Engineer: How can an antibody grip a surface that mixes charged helices with loops rich in serine, glycine and histidine? That is the problem at this site on L-serine dehydratase from Bacillota.

Target: MREYSVFDILGPIMIGPSSSHTAGAARLGKEARNIVGDDFKAIKFYLHGSFAETYKGHGTDRALVAGALGMEPDDEKLRDALNIAKEKGIDIEFIPTDLGEDKHPNTVKMIFTKNDGSEVEVLGSSIGGGNIQIL

Starting antibody Fv: VH: QVQLVQSGAEVKKPGSSVKVSCKASGGTRRRYDTHWVRQAPGQGLEWMGGIDGYSGKADYNQRFKGRVTITADESTSTAYMELSSLRSEDTAVYYCAREDELDLLEYTIAYWGQGTLVTVSS VL: DIVMTQTPLSLSVTPGQPASISCRSSQSLQFSDKPANLHWYLQKPGQSPQLLIYFVSNRASGVPDRFSGSGSGTDFTLKISRVEAEDVGVYYCMQEHFRRLTFGQGTKLEIK

Backbone model:
């Protein structure tokens, strides 16, 4: 599994306190996009643990989608990610779920529906300090 | 400046329904969640339910057992709460409350309507 | 559902003196490196509630610096360093969990 550190990013990063629910979530979405490609019409986010409990208040939903749309974690447009997805005709759904007790509480399963109808699954965790792990 | 304006006070008989409106003005084009909170005379605040500004899906406090329906009309920036099968204990002030982004990607209830008194009496 | 318990339920304070209000949750609200989704509201007599403190310790716009919030896990505190007459009202803590909101019972602050 590859790990990425958000702390390796240089330049003006103005996302509030760096966290597993925002910057890490954006990196998860972006890495999923890198794996899947950009030719998808829908994403289902199956949220585990802490991601499931608090995603609205901490903007984790917007961060995940922003990353999947190709935005960097420091992009000011993160706050508009859900609206941008809607404008692009990309269906977004968030589903609180239980992925097992062996998973980090900041785990998400992302199921992309490609334009041809096929599905690609990416499972990953935001493991602290903005670091991510694809499983 | 966001302002939430609710419909006026109502007097209802037991067994009837009430529908309260909440119109937002001065807001941005971003979609935010709207919640409904009631306060019986001399009591605290009780959450009734809320509606997701992007998906339009509503969640409810199960205490109301399906008597509450929350909807929104994006074209008029208006949210609605309908409470059916009214009882005397439903006499309360009903507030709409809306989230806002207080810091980048951090959201909570930041605006409240003026409240709508619903009186249920026979 | 998460239960929020406030203490005291009523508080009578001499002007200029400090006040402290406790809010306890029935389960931990601690999430990794993010503050709890825990907020404080003031409802002045005859008014709607207004946001005072958001995410444990951040003052809302226009809120005087004599108000401060702190806490983690299950225990949260609102402090007023010097109570003024305009601080009279009912204080509520509120949490959000799975998009559901729960309020504490309220603490009525009065001036002695």
């Amino acid at each position: 599994m590859r790990e990425y550190s958000v702390f390796d990013i240089l330049g003006p990063i103005m996302i509030g306190p760096s966290s597993s629910h925002t910057a890490g979530a954006a990196r998860l979405g972006k890495e999923a996009r890198n794996i899947v490609g950009d030719d998808f019409k829908a994403i289902k986010f199956y949220l585990h643990g802490s991601f499931a409990e608090t995603y609205k208040g901490h903007g984790t939903d917007r961060a995940l989608v922003a990353g999947a749309l190709g935005m960097e974690p420091d992009d000011e447009k993160l706050r508009d990610a859900l609206n941008i997805a809607k404008e692009k005709g990309i269906d977004i759904e968030f589903i609180p779920t239980d992925l097992g007790e062996d998973k980090h509480p900041n785990t998400v399963k992302m199921i992309f529906t490609k334009n041809d109808g096929s599905e690609v699954e990416v499972l990953g965790s935001s493991i602290g300090g903005g670091n991510i792990q694809i499983l | 400046q966001v302002q939430l304006v609710q419909s006026g006070a109502e007097v209802k008989k037991p067994g009837s329904s009430v529908k309260v409106s909440c119109k937002a003005s001065g807001g941005t084009r971003r979609r935010y969640d709207t919640h409904w909170v009631r306060q019986a005379p001399g009591q605290g605040l009780e959450w009734m339910g809320g509606i997701d500004g992007y998906s339009g899906k509503a969640d409810y406090n199960q205490r109301f057992k399906g008597r509450v329906t929350i909807t929104a009309d994006e074209s008029t920036s208006t949210a609605y709460m309908e409470l059916s099968s009214l009882r005397s204990e439903d006499t309360a002030v009903y507030y709409c409350a809306r989230e806002d982004e207080l810091d980048l990607l951090e959201y909570t209830i930041a605006y409240w309507g003026q409240g709508t008194l619903v009186t249920v009496s026979s | 559902d998460i239960v929020m318990t406030q203490t005291p339920l009523s508080l009578s304070v001499t002007p200029g003196q400090p006040a402290s209000i406790s809010c306890r949750s029935s389960q931990s609200l601690q999430f990794s490196d993010k503050p709890a989704n825990l907020h404080w509201y003031l409802q002045k007599p005859g008014q709607s509630p207004q946001l005072l403190i958001y995410f444990v310790s951040n003052r809302a716009s226009g809120v005087p610096d004599r108000f401060s919030g702190s806490g983690s896990g299950t225990d949260f505190t609102l402090k007023i360093s010097r109570v003024e007459a305009e601080d009279v009202g009912v204080y509520y803590c509120m949490q959000e969990h799975f998009r559901r909101l729960t309020f504490g019972q309220g603490t009525k602050l009065e001036i002695k």

Analyst: All structures and outcomes here are computed, and none is confirmed by experiment. H: and L: mark the heavy and light chains, each numbered sequentially; unprefixed residues are the target's.

Engineer: The first trial combines H:D52Y, H:E106H and L:K34Y. H:Asp52 forms a salt bridge with Lys56, H:Glu106 grazes Gly57 and His58, and L:Lys34 rests against His21 and His58. Is this expected to enhance or reduce affinity?

Analyst: It is expected to reduce it. No reliable pose emerges, so the cause is unclear.

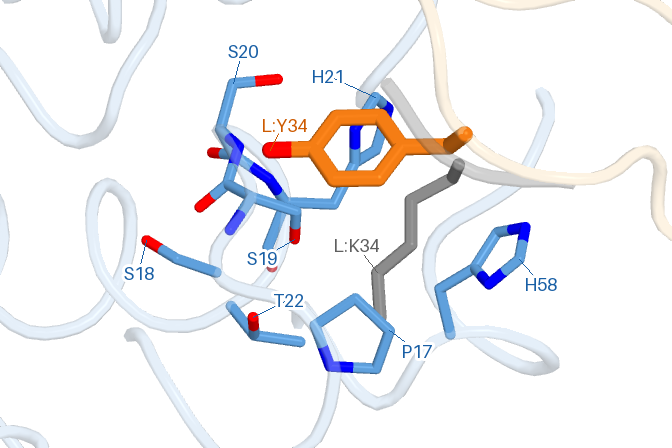
L:K34Y overlaid on the earlier pose near His21 and His58, with the old side chain gray, the new one orange and target residues blue. Dashes in these pictures mark polar contacts in a single prediction; the text goes by what most predictions agree on, which may be fewer bonds.

Engineer: L:Glu96 only brushes Lys56 and Gly57. Is binding better after L:E96D, or not?

Analyst: It is predicted to be worse, with no dependable pose. Such faint contacts don't explain why a shorter acid suffers.

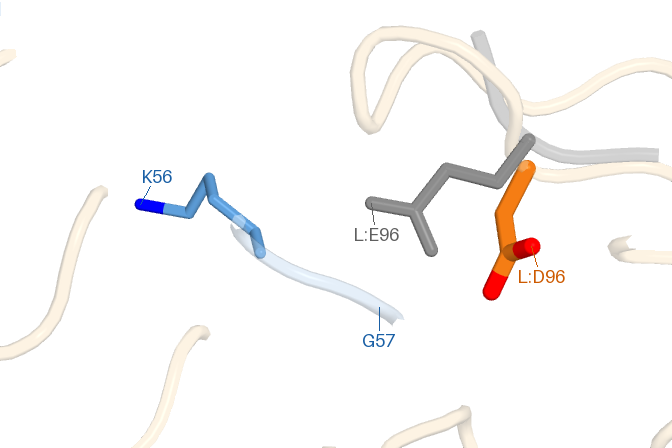
L:E96D beside Lys56 and Gly57.

Engineer: L:Asp33 hydrogen-bonds to Ser20. L:Phe98 lies against Ala52, Glu53 and Pro96, with a backbone bond to Glu53. Could L:D33S with L:F98V weaken the interaction?

Analyst: Yes, weakening is predicted, and the pose is uncertain. Lost hydrogen bonding or reduced packing could be responsible.

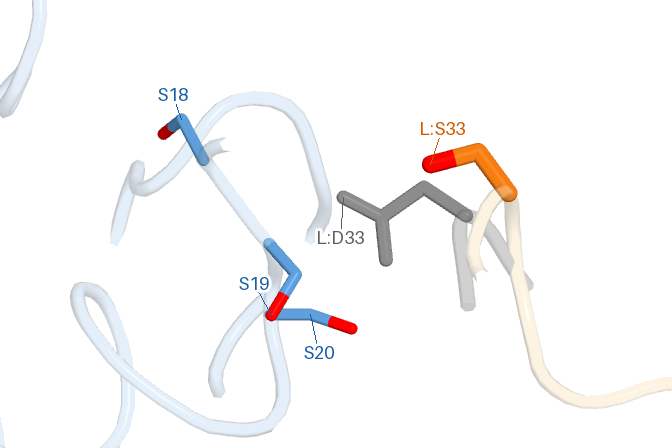
L:D33S overlaid on the earlier pose near Ser18, Ser19 and Ser20.

Engineer: L:Pro35 just reaches His58. Does L:P35N compromise binding relative to the running best, still the start?

Analyst: Yes, it is predicted to, and no clear pose forms. Proline may help shape this loop, CDR-L1.

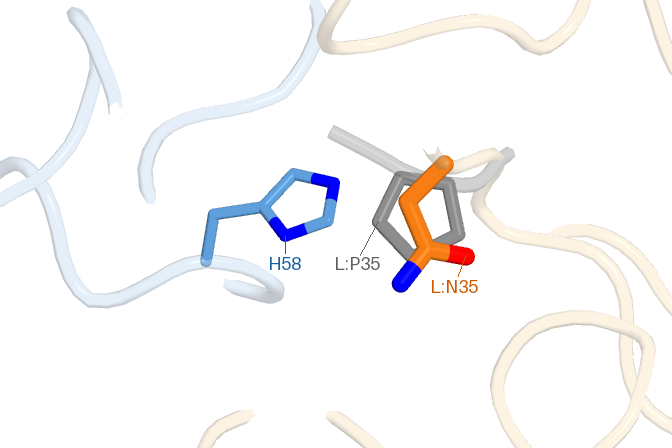
L:P35N overlaid on the earlier pose beside His58.

Engineer: H:Leu104 touches Ile15 and Arg79, and L:Lys34 touches His21 and His58. Does H:L104F with L:K34E weaken binding?

Analyst: No, predicted binding strengthens, and both carry forward. H:Phe104 meets Glu76 and Arg79. L:Glu34 keeps both histidines, reaches Ser18 and hydrogen-bonds to Ser20 and His21. That loop's donors plausibly suit a carboxylate, though either substitution could supply the gain.

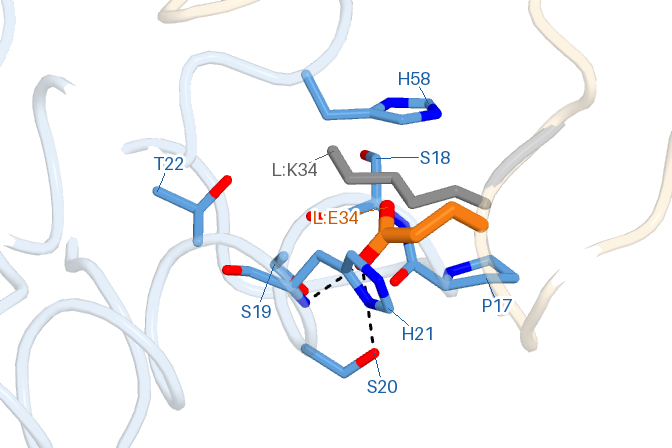
L:K34E among Ser18, Ser20, His21 and His58.

Engineer: H:F104Y and L:E34I replace that ring on Arg79 and that hydrogen-bonding acid. What is predicted for complex formation?

Analyst: It is predicted to be strongly disfavoured, without a trustworthy pose. Isoleucine's side chain cannot hydrogen-bond, which may matter, but the tyrosine is not tested separately.

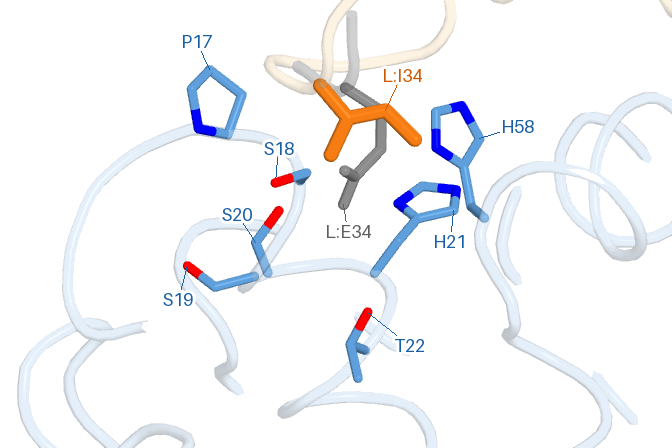
L:E34I overlaid on the earlier pose near Ser20, His21 and His58.

Engineer: L:Phe31 contacts Glu53 and Thr54, with a backbone bond to Ser50, while L:Phe55 covers Gly57 and His58. Should L:F31M with L:F55S enhance or reduce affinity?

Analyst: It is expected to do neither, so the running best stays. L:Met31 touches His21, Thr54 and His58, and L:Ser55 makes no lasting contact. A new bond from H:Glu106 to His58 may help offset the lost rings.

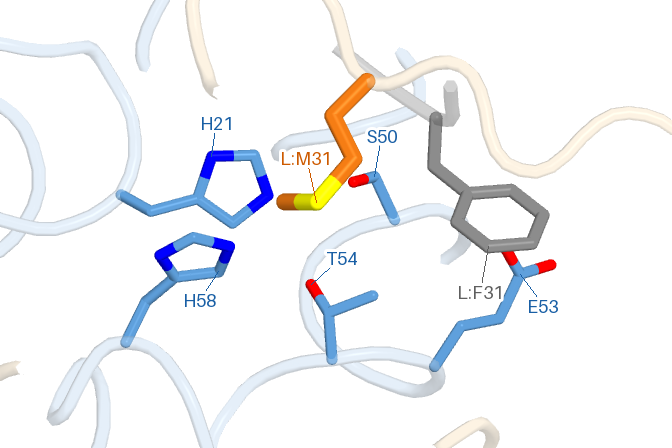
L:F31M near His21, Glu53, Thr54 and His58.

Engineer: H:Arg29 only skims Asn83. Is binding better after H:R29Y?

Analyst: Better, yes, by prediction, and it carries forward. H:Tyr29 also just skims Asn83. Elsewhere, L:Phe31 gains packing against Ser50 and H:Asp52 loses its bridge to Lys56. These contacts don't readily explain the gain.

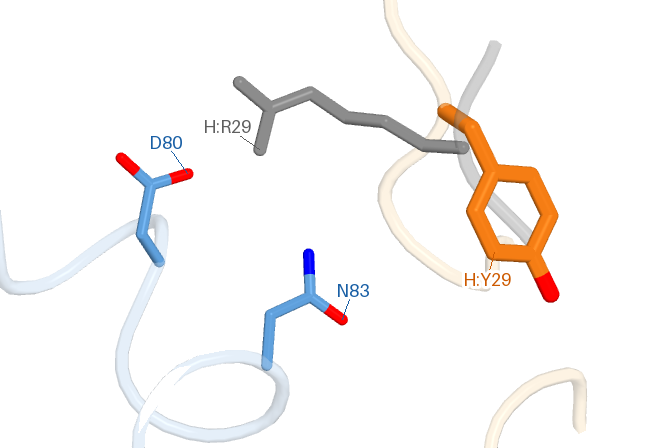
H:R29Y near Asp80 and Asn83.

Engineer: H:Tyr54 nestles against Leu82, Lys86 and Ile92, L:Asp33 bonds to Ser20, and L:Pro35 now packs against His58 with a backbone bond. Could H:Y54S, L:D33L and L:P35S together weaken the interaction?

Analyst: Yes, a large weakening is predicted, with no settled pose. Disturbing three contact points at once probably costs too much.

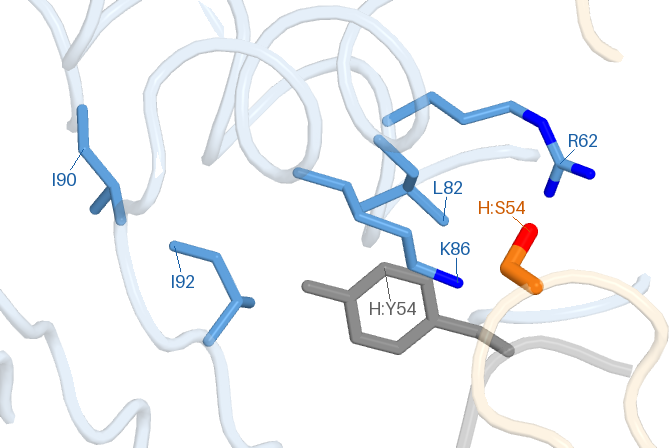
H:Y54S near Leu82, Lys86 and Ile92.

Engineer: L:Phe31 touches Ser50, Glu53 and Thr54, L:Glu34 bonds to Ser20 and His21, and L:Phe55 covers Gly57 and His58. Do L:F31K, L:E34H and L:F55T compromise binding?

Analyst: Yes, severely, in the prediction. L:Lys31 bridges to Glu53, but L:His97 loses its bond there. L:His34 engages only His58, and L:Thr55 has no stable partner. The new salt bridge apparently cannot repay the lost packing and hydrogen bonds.

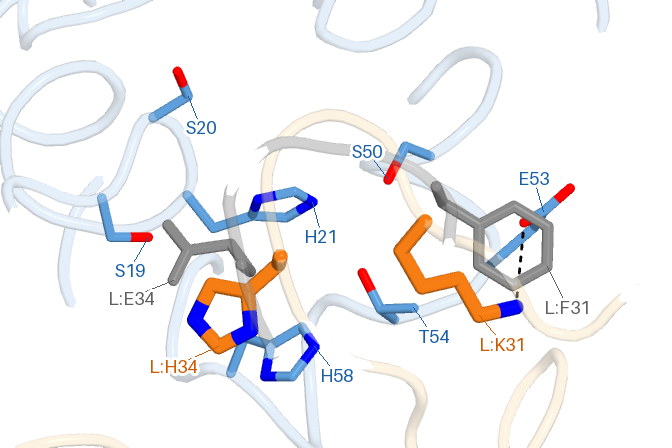
L:E34H and L:F31K near Ser20, His21, Glu53 and His58.

Engineer: H:Arg30 touches Arg79 and pairs with Asp80. H:Leu105 sits among Thr22, Arg62, Leu78 and Arg79, backbone-bonded to Gly59, while H:Glu106 grazes Ser18 and Gly57. How do H:R30N, H:L105Y and H:E106L affect complex formation?

Analyst: It is predicted to be disfavoured. H:Asn30 bonds to Asn83, H:Arg31 takes over Asp80, and H:Leu106 stays peripheral. H:Tyr105 keeps only Thr22, suggesting that the ring fits leucine's niche poorly, though its effect is not isolated.

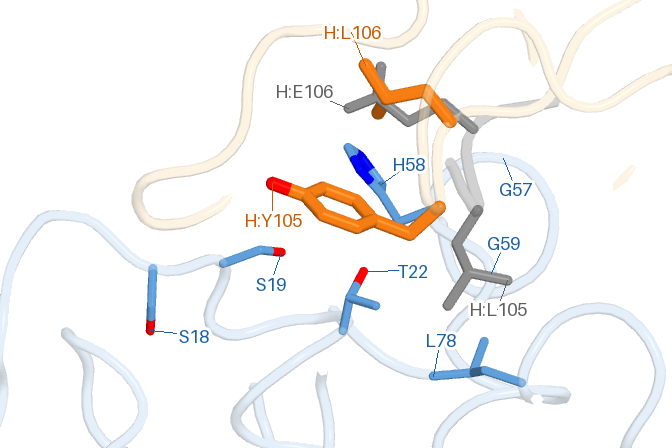
H:L105Y and H:E106L near Thr22, Gly57, Gly59 and Leu78.

Engineer: L:Glu34 still bonds to Ser20 and His21. Does L:E34K alone weaken binding?

Analyst: Yes, predicted binding falls sharply. The pose shifts, and L:Lys34 touches only His58. In this setting, the acid seems to anchor the antibody to the serine-rich loop.

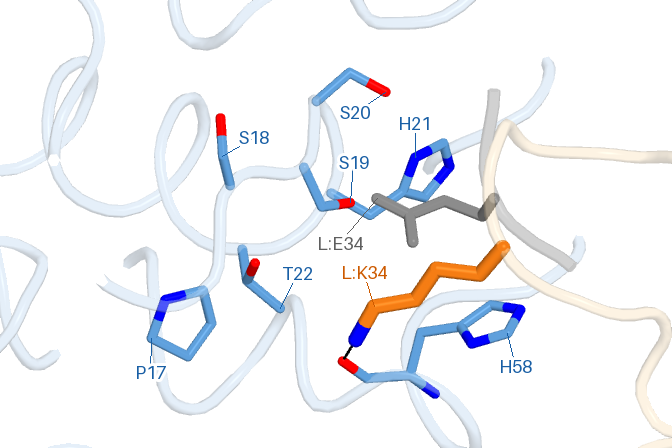
L:E34K near Ser20, His21 and His58.

Engineer: H:Glu101 bridges to Arg79, H:Phe104 now leans on Leu78 and Arg79, and L:Glu34 holds that loop. Should H:E101D, H:F104Y and L:E34L enhance or reduce affinity?

Analyst: They are expected to reduce it. H:Asp101 keeps the bridge, and H:Tyr104 touches Met14 and Arg79 and bonds to Glu76's backbone. L:Leu34 meets both histidines without hydrogen bonds, a plausible part of the loss.

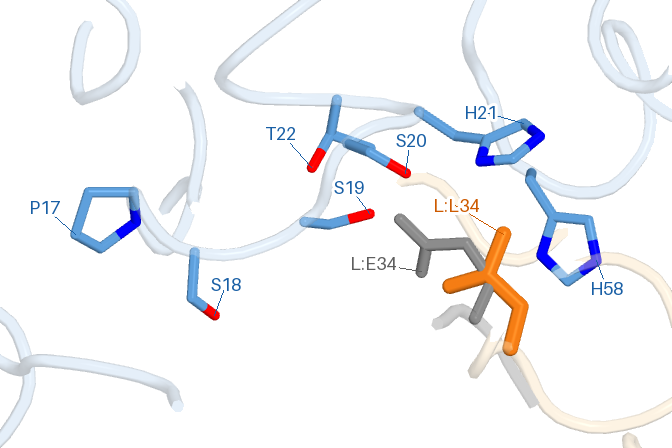
L:E34L beside Ser20, His21 and His58.

Engineer: H:Asp33 lies against Lys56 in a salt bridge. Is binding better after H:D33N, or not?

Analyst: It is predicted to be far worse. H:Asn33 hardly reaches Lys56. Although H:Asp52 picks up the bridge, negative charge seems to matter at the original position.

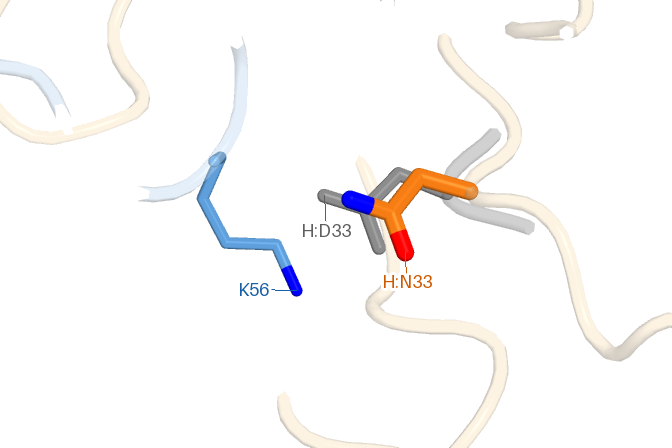
H:D33N beside Lys56.

Engineer: L:Phe31 touches Ser50, Glu53 and Thr54. L:Ser32 grazes Ser20, His21, Ser50 and Asn106, and L:Glu34 bonds to Ser20 and His21. Could L:F31Y, L:S32D and L:E34K weaken the interaction?

Analyst: Unlikely; they are predicted to strengthen it, and all three carry forward. L:Tyr31 hydrogen-bonds to Glu53, and L:Asp32 to Ser20, His21 and Asn106. L:Lys34 lies along Ser19, His21 and His58. The new aspartate appears to inherit glutamate's job, which would explain why lysine is tolerated here.

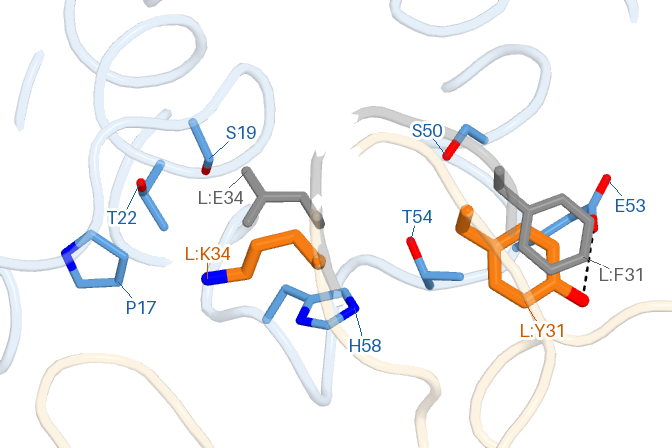
L:E34K and L:F31Y near Ser19, Glu53, Thr54 and His58.

Engineer: L:Tyr31 bonds to Glu53 and rests on it and Thr54. Does L:Y31R compromise binding relative to the running best?

Analyst: Yes, a large loss is predicted, with no reliable pose. Arginine's charge probably cannot replace the ring's fit, despite the nearby glutamate.

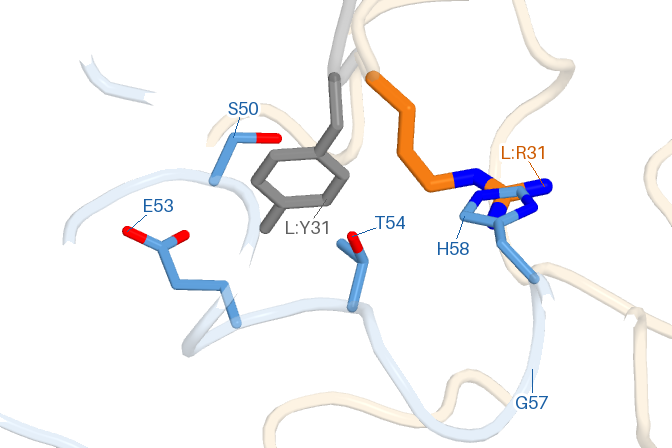
L:Y31R overlaid on the earlier pose near Glu53 and Thr54.

Engineer: H:Tyr54 contacts Leu82, Ala85, Lys86 and Ile92 and bonds to Ile90's backbone. H:Phe104 touches Ile15, Glu76 and Arg79, and L:Asp32 holds Ser20, His21 and Asn106. Do H:Y54V, H:F104L and L:D32N weaken binding?

Analyst: Yes, modelled binding drops greatly. H:Val54 retains only Leu82 and Lys86, H:Leu104 makes glancing contacts, and L:Asn32 bonds to Ser50 and Asn106, leaving the serine-rich loop. Smaller side chains and lost charge may both contribute.

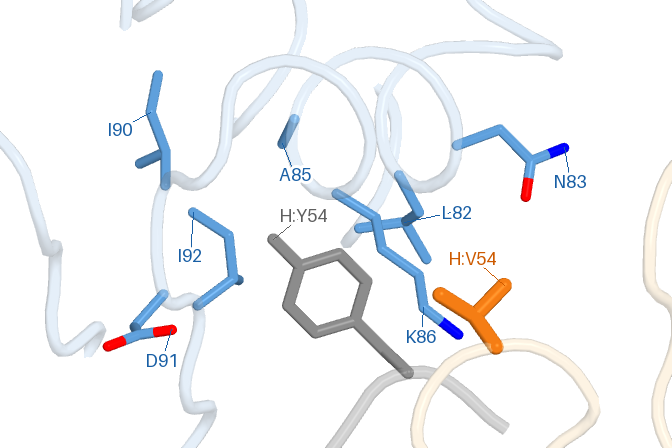
H:Y54V near Leu82, Lys86, Ile90 and Ile92.

Engineer: Which design ranks highest overall?

Analyst: The one carrying H:R29Y, H:L104F, L:F31Y and L:S32D. It is predicted to bind far better than the start, with a confidently modelled interface.

Its sequence: VH: QVQLVQSGAEVKKPGSSVKVSCKASGGTYRRYDTHWVRQAPGQGLEWMGGIDGYSGKADYNQRFKGRVTITADESTSTAYMELSSLRSEDTAVYYCAREDELDFLEYTIAYWGQGTLVTVSS VL: DIVMTQTPLSLSVTPGQPASISCRSSQSLQYDDKPANLHWYLQKPGQSPQLLIYFVSNRASGVPDRFSGSGSGTDFTLKISRVEAEDVGVYYCMQEHFRRLTFGQGTKLEIK

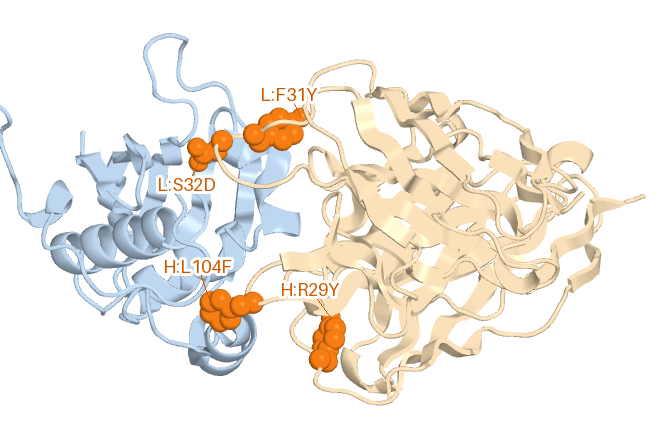
The whole final complex, with the target pale blue, the binder pale orange and side chains that differ from the start as orange spheres.

Engineer: What does this target want from a binder?

Analyst: The predictions favor a carboxylate facing Ser20 and His21, from either L:Asp32 or L:Glu34, and another at H:Asp33 near Lys56. In the best design, H:Glu99, H:Glu101, H:Arg30 and H:Lys57 pair with Lys56, Arg79, Asp80 and Glu93, respectively.

They also favor aromatics at H:Tyr54, H:Phe104, L:Tyr31 and L:Phe98, and an aliphatic side chain at H:Leu105, though that evidence comes mostly from combined substitutions. Single changes support H:Tyr29, L:Pro35 and L:Glu96 despite their sparse contacts. The predictions argue against neutralizing H:Asp33, replacing L:Tyr31 with a positive residue, shrinking H:Tyr54, or leaving the serine-rich loop without an acidic partner.